The starting design was a 123-residue nanobody set against the C-terminal domain of FliG, a protein of the bacterial flagellar motor.

Target sequence: NTAIQEILKRADKKALTLALKGADDELKEKFFSNMSKRGVEAMKEEMEFMGPVKLKDVEKAQHEIVEIVRELDSE

Starting nanobody: QVQLVESGGGLVQAGGSLRLSCAASGRTISTYVMAWFRQAPGKEREFVAAVLGREFTLYADSVKGRFTISRDNAKNTVFLQMNSLKPEDTAVYYCAAGRSMFRPSIAGEYDYWGQGTQVTVSS

Structure prediction before any mutation:
Amino acid sequence: NTAIQEILKRADKKALTLALKGADDELKEKFFSNMSKRGVEAMKEEMEFMGPVKLKDVEKAQHEIVEIVRELDSE
Amino acid sequence: QVQLVESGGGLVQAGGSLRLSCAASGRTISTYVMAWFRQAPGKEREFVAAVLGREFTLYADSVKGRFTISRDNAKNTVFLQMNSLKPEDTAVYYCAAGRSMFRPSIAGEYDYWGQGTQVTVSS
């Protein structure tokens, strides 16, 4: 949970939303359970608003999140 | 290439504990998403747990609070500590390695698999 909360703090909100749009349900639920109810609703609405997205844009956003995870692992 | 070998399975009474190990060779596992899946007779393989970084762990709802996944990168080994075992935990447990941080519960996202270790929980 500490790692998730730190990712939520450091990540660009739009990038995280796009990255999670490509995630499985287990990973999404891990993030949602660490967010406020209002924050989860806002993120889900943003995901729906985005509609279809390009795979390369999802992959770029996911790479940004992976870099945050790597930074946390080295601290 | 990565080779994975599970150990630590066996027969245990309900309420008991087991610790599974997954020894990796060929490459260091430090950059992989490591996971445990299980398959009971007549059922599809199901996700149990994954560790994505040093501390970033995920669990299936059916095992939360009872199972703990961990990794020891120095030993190139992943562990699954299983407590409060139930007969429905009876299955062959597989260790898997892959690179998909964002789809850790999807078996198809894993490139390397062990041969499995049997866990049998008697009532």

Residues are numbered sequentially along each chain, not by an antibody scheme. All structures and binding changes described here are computational predictions, not observations.

The nanobody sat on the target mainly through CDR2 and CDR3. In CDR2, Arg54 hydrogen-bonded to target Asp73 and the backbone of Thr57 to target Lys30. Binder Phe56 lay against target Ile4, Ile7, Leu27, Lys30 and Phe31, and binder Leu58 against target Leu27 and Lys30.

In CDR3, Met101 met target Val66 and Val69, while Phe102 nestled among target Ala19, Ala23, Leu27, Gln62 and Ile65. Binder residues 102 to 105 followed the target loop around Asp24, and framework Phe47 touched target Glu26. Each design was compared with its parent, the best sequence up to that point.

## Design 1: L58W

The L58W variant was predicted to engage the target far less strongly than the parent did. Leucine had rested against target Leu27 and Lys30, whereas tryptophan found no stable partner. Binder Phe56 also lost target Lys30 and Phe31, and binder Phe47 lost target Glu26. New contacts appeared elsewhere, suggesting that the bulky ring shifted the nanobody.

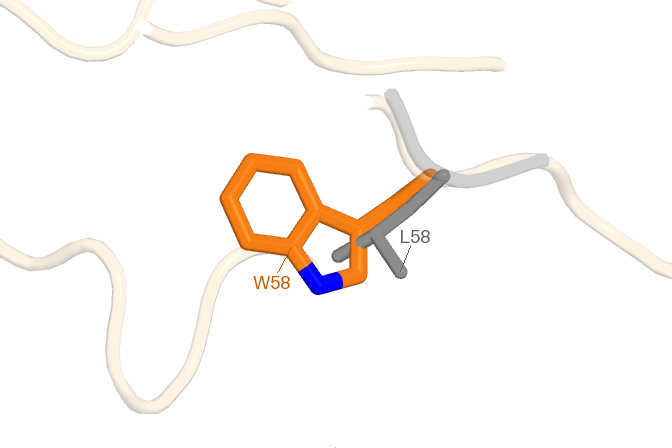
L58W, with the old binder laid onto the new pose, the old side chain gray and the new one orange; target residues, blue in these close-ups, are too distant to be drawn here. These views use one predicted model apiece and draw its polar contacts as dashes; only those that persist from model to model count as bonds in the text.

## Design 2: L58Y

Predicted affinity fell sharply following L58Y. Tyrosine kept leucine's contacts with target Leu27 and Lys30, but binder Phe47 and Phe56 suffered the same losses as with tryptophan. An aromatic ring here probably fitted only at its neighbors' expense.

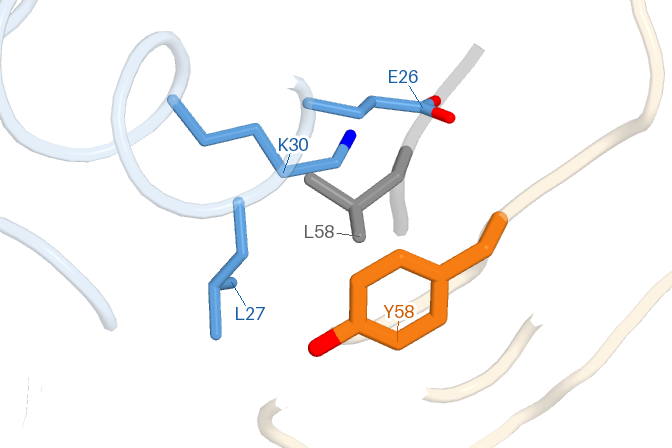
L58Y with target Glu26, Leu27 and Lys30.

## Design 3: S105D

Modelled binding deteriorated greatly after S105D. Serine had hydrogen-bonded to target Asp24 through both backbone and side chain, and leaned on target Glu26. The variant could not be placed reliably. A likely cause is that aspartate removed a hydrogen-bond donor and put negative charge beside acidic target residues.

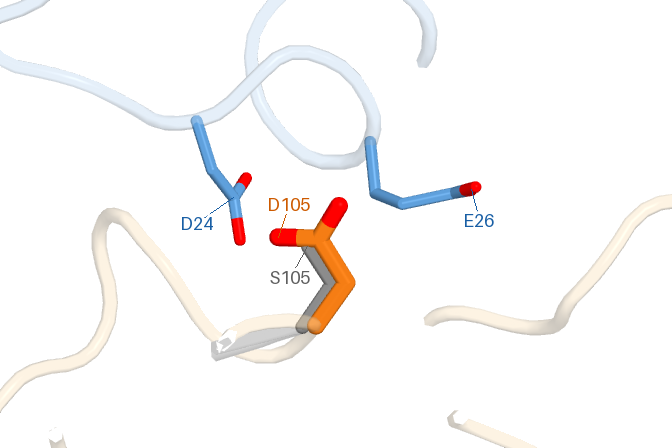
S105D laid onto the parent's pose, with target Asp24 and Glu26.

## Design 4: E55R

The E55R substitution enhanced predicted affinity. Glutamate at this CDR2 position had no lasting contact, and arginine only grazed target Leu72 and Asp73. Such light contact explains little, but reversing the charge near the target's acidic C-terminal end may have helped. This design became the parent.

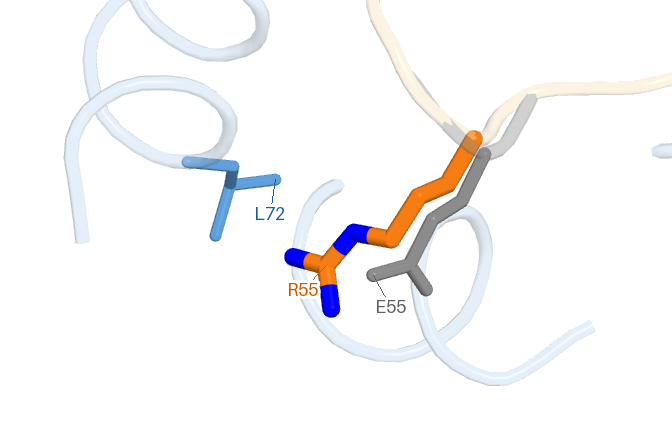
E55R with target Leu72.

## Design 5: L58Q

L58Q brought a large predicted loss of affinity. Glutamine stayed against target Leu27 and replaced leucine's nonpolar contact with target Lys30 by a hydrogen bond. Meanwhile binder Phe47, Phe56 and Pro104 lost target Glu26, Lys30 and Asp24, respectively. The polar bond apparently could not make up for the disturbed packing.

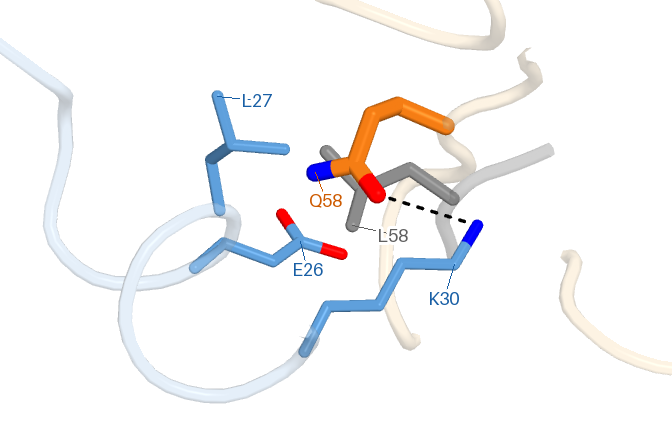
L58Q with target Glu26, Leu27 and Lys30.

## Design 6: F102L

The F102L variant was computed to engage the target much more weakly than the parent. Phenylalanine had filled the largely nonpolar pocket formed by target Ala19, Ala23, Leu27, Gln62 and Ile65, with its backbone bonded to that of target Asp24. With leucine, no dependable pose emerged, perhaps because the smaller side chain underfilled the pocket.

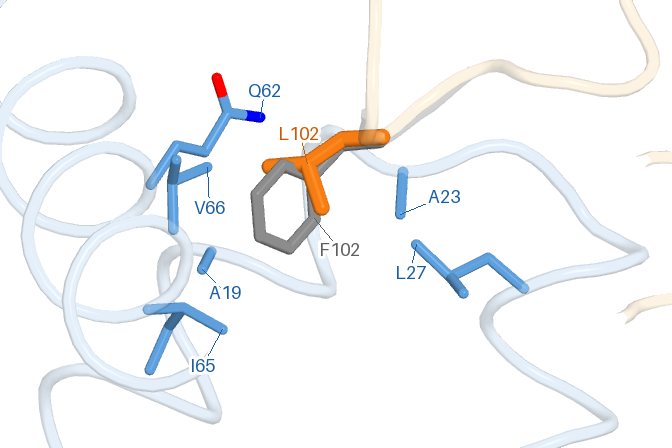
F102L with target Ala19, Ala23, Leu27, Gln62, Ile65 and Val66.

## Design 7: G53R

Relative to the parent, predicted affinity dropped steeply following G53R. Glycine had only brushed target Asp73, and the arginine variant's placement was uncertain. Although a positive charge might seem a natural partner for aspartate, there was probably no room for so long a side chain.

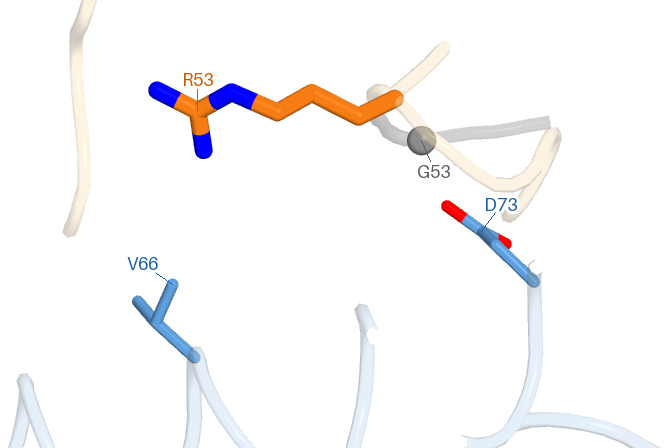
G53R laid onto the parent's pose, with target Val66 and Asp73.

## Design 8: Y59L

Modelled binding remained comparable after Y59L. Tyrosine and leucine both made only glancing contact with target Glu26, so the ring seemed to contribute little at this edge of the interface. The parent kept its tyrosine.

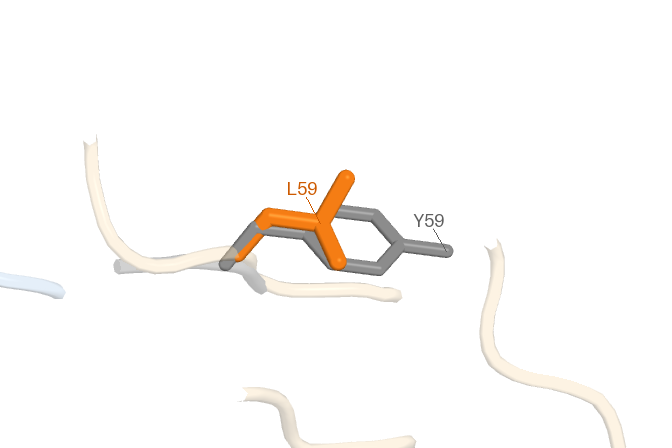
Y59L, with no target residue near enough to draw.

## Design 9: R55P

The R55P substitution greatly reduced predicted affinity. Proline touched target Ala3 instead of skimming target Leu72 and Asp73. Binder Arg54 lost its packing against target Asp73, and binder Ser105 and Ile106 lost theirs against target Glu26 and Asp24. Proline removed the positive charge and restricted the backbone, and either could have mattered.

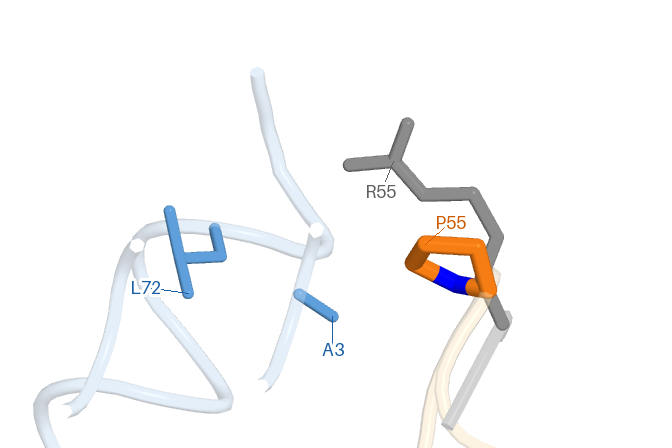
R55P with target Ala3 and Leu72.

## Design 10: Y59F

Y59F left predicted affinity about level with the parent's. Phenylalanine, like tyrosine, scarcely reached target Glu26, and binder Met101 let go of target Val66 without evident cost. The hydroxyl appeared as dispensable as the ring, and the substitution was not kept.

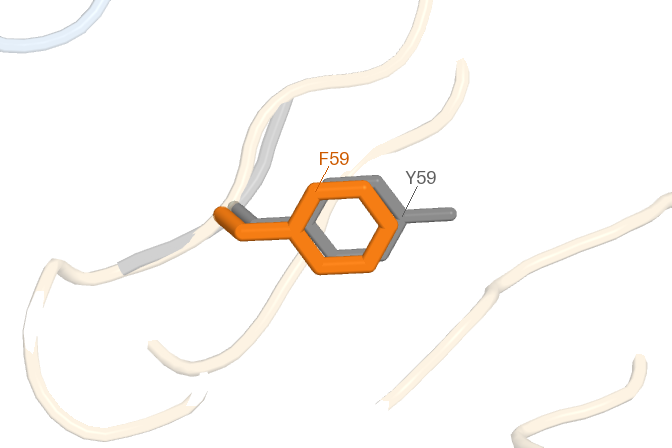
Y59F, with no target residue near enough to draw.

## Design 11: L58V

The L58V variant was predicted to engage the target about as strongly as the parent did. Valine touched target Glu26 instead of Leu27 and Lys30, while binder Pro104 picked up target Leu27 and binder Ile106 lost target Asp24. A small, branched, nonpolar side chain seemed acceptable here, but leucine stayed.

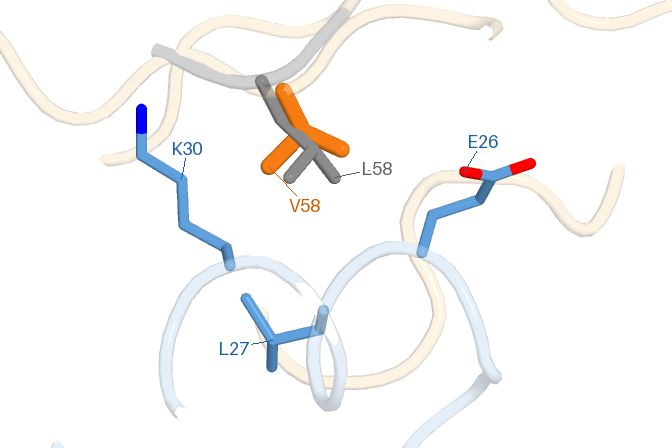
L58V with target Glu26, Leu27 and Lys30.

## Design 12: L58M

Computed affinity decreased following L58M. Methionine touched target Leu27 and Lys30 just as leucine had, so the contacts did not explain the decline. Taken with the other substitutions here, it suggested a preference for compact, branched hydrocarbon over flexible, polar or aromatic side chains.

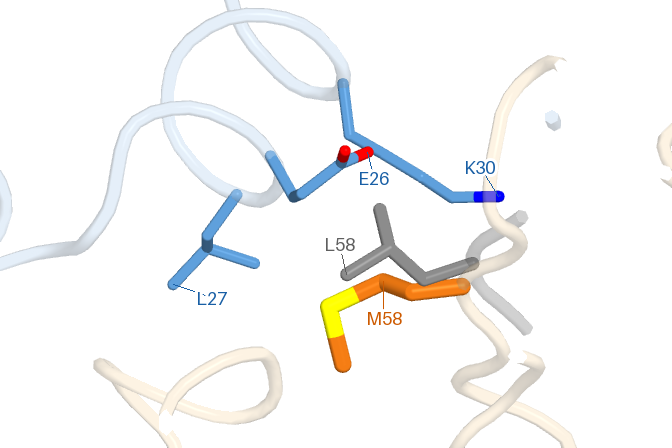
L58M with target Glu26, Leu27 and Lys30.

## Design 13: F102I

Predicted binding deteriorated severely after F102I. Where phenylalanine had spanned the pocket from target Ala23 to Ile65, isoleucine gave no trustworthy pose. As with leucine, being nonpolar was apparently not enough without the ring's size and flat shape.

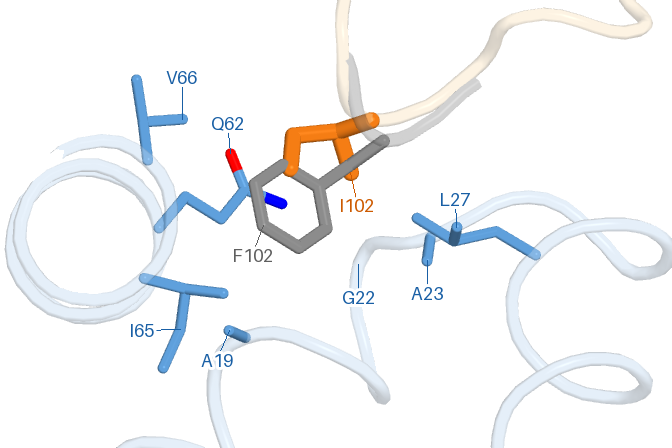
F102I with target Ala19, Gly22, Ala23, Leu27, Gln62, Ile65 and Val66.

## Design 14: R103Q

The R103Q substitution reduced predicted affinity. Arginine had lain along target Ala23 and Asp24. Glutamine kept Asp24, lost Ala23 and hydrogen-bonded to the backbone of target Gly22. Binder Pro104 also gained target Leu27, and binder Met101 lost target Val66. Giving up a positive charge beside target Asp24 plausibly outweighed the new bond.

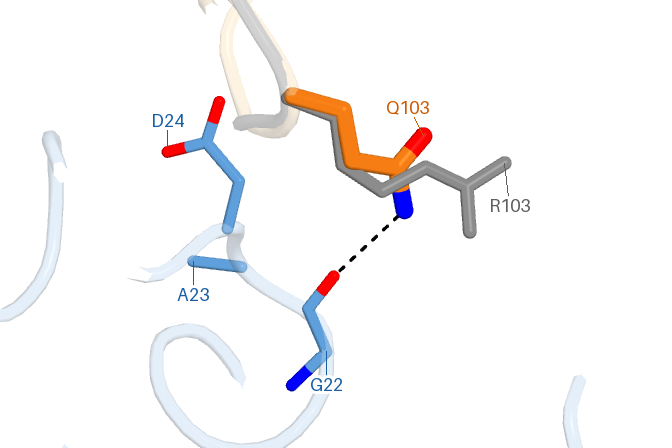
R103Q with target Gly22, Ala23 and Asp24.

## Design 15: G53S

G53S produced a predicted gain in affinity. Serine turned glycine's faint contact with target Asp73 into a hydrogen bond, although binder Phe56 lost target Lys30 and binder Met101 lost target Val66. Unlike arginine, serine was presumably small enough to fit while offering a donor to the aspartate. This design, carrying E55R+G53S, became the parent.

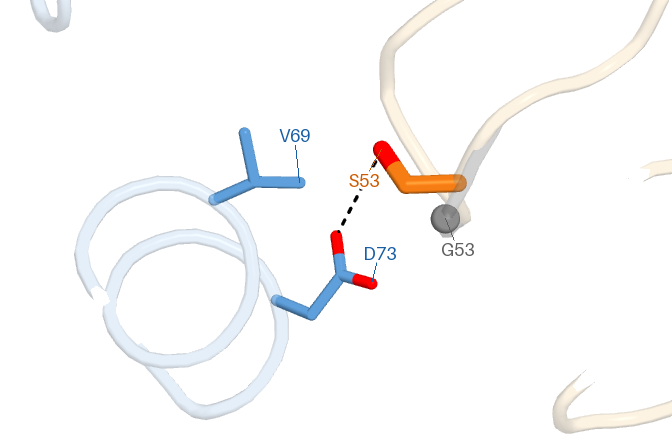
G53S with target Val69 and Asp73.

## Design 16: F56L

The F56L variant was predicted to engage the target more strongly than the parent did. Phenylalanine had been touching target Ile4, Leu27 and Phe31. Leucine kept Ile4 and exchanged the others for target Ala3 and Val69. The smaller side chain may have settled more comfortably between the target's first and last helices. It was carried forward in the new parent.

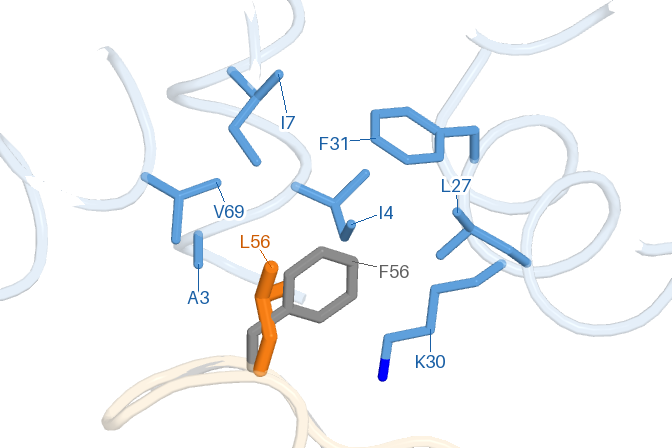
F56L with target Ala3, Ile4, Ile7, Leu27, Lys30, Phe31 and Val69.

## Design 17: F102L

Following F102L on this parent, predicted affinity decreased sharply. This time a pose held, with leucine retaining target Ala23, Leu27 and Gln62 and the backbone bond to target Asp24. It no longer reached target Ile65, though binder Met101 regained target Val66. That supported the inference that this pocket needed phenylalanine's reach.

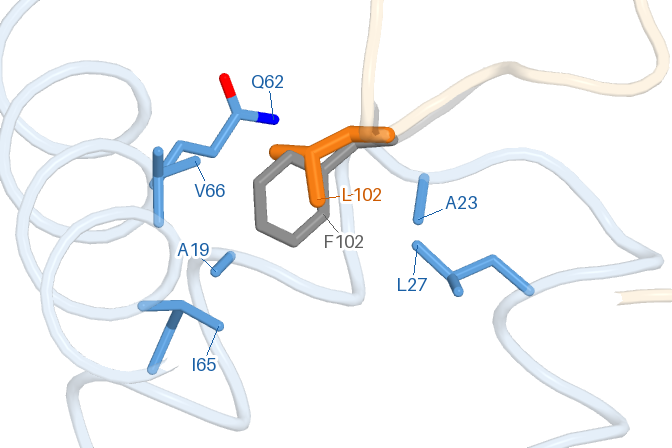
F102L with target Ala19, Ala23, Leu27, Gln62, Ile65 and Val66.

## What the predictions favor

The best design overall was Design 16, carrying G53S+E55R+F56L, all in CDR2. It was predicted to bind far better than the start, with a confidently modelled interface in which binder Arg55 now lay against target Leu72 and hydrogen-bonded to the backbone of target Leu72 and Glu75.

Final nanobody: QVQLVESGGGLVQAGGSLRLSCAASGRTISTYVMAWFRQAPGKEREFVAAVLSRRLTLYADSVKGRFTISRDNAKNTVFLQMNSLKPEDTAVYYCAAGRSMFRPSIAGEYDYWGQGTQVTVSS

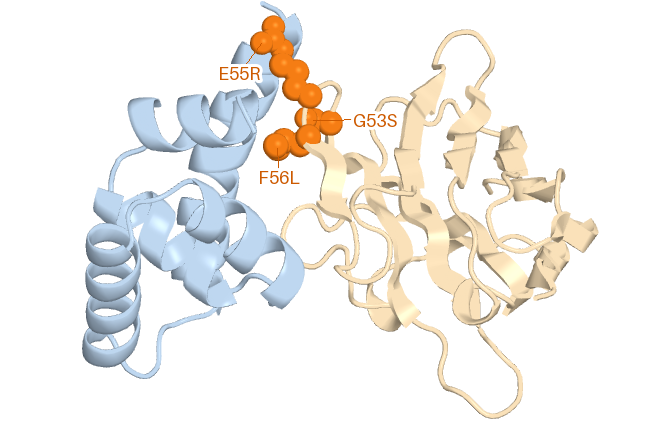
The final complex, with the target pale blue, the binder pale orange and the side chains that differ from the start as orange spheres.

In CDR3, the predictions favor phenylalanine at binder position 102, filling the pocket by target Leu27 and Ile65. They also favor Arg103 and Ser105 beside target Asp24, providing positive charge and a small hydrogen-bond donor.

In CDR2, they favor serine at 53 and arginine at 55, facing the target's acidic end around Asp73. The nonpolar surfaces suit compact, branched side chains, with leucine at 56 and leucine or valine at 58. Binder position 59 tolerated both replacements tried, while contacting residues such as binder Arg54, Thr57 and Met101 were never varied.

The predictions argue against negative charge at binder positions 55 and 105, a long side chain at 53, proline at 55, and aromatic, polar or flexible residues at 58. They also discourage neutralizing Arg103 or trading the ring of Phe102 for an aliphatic side chain.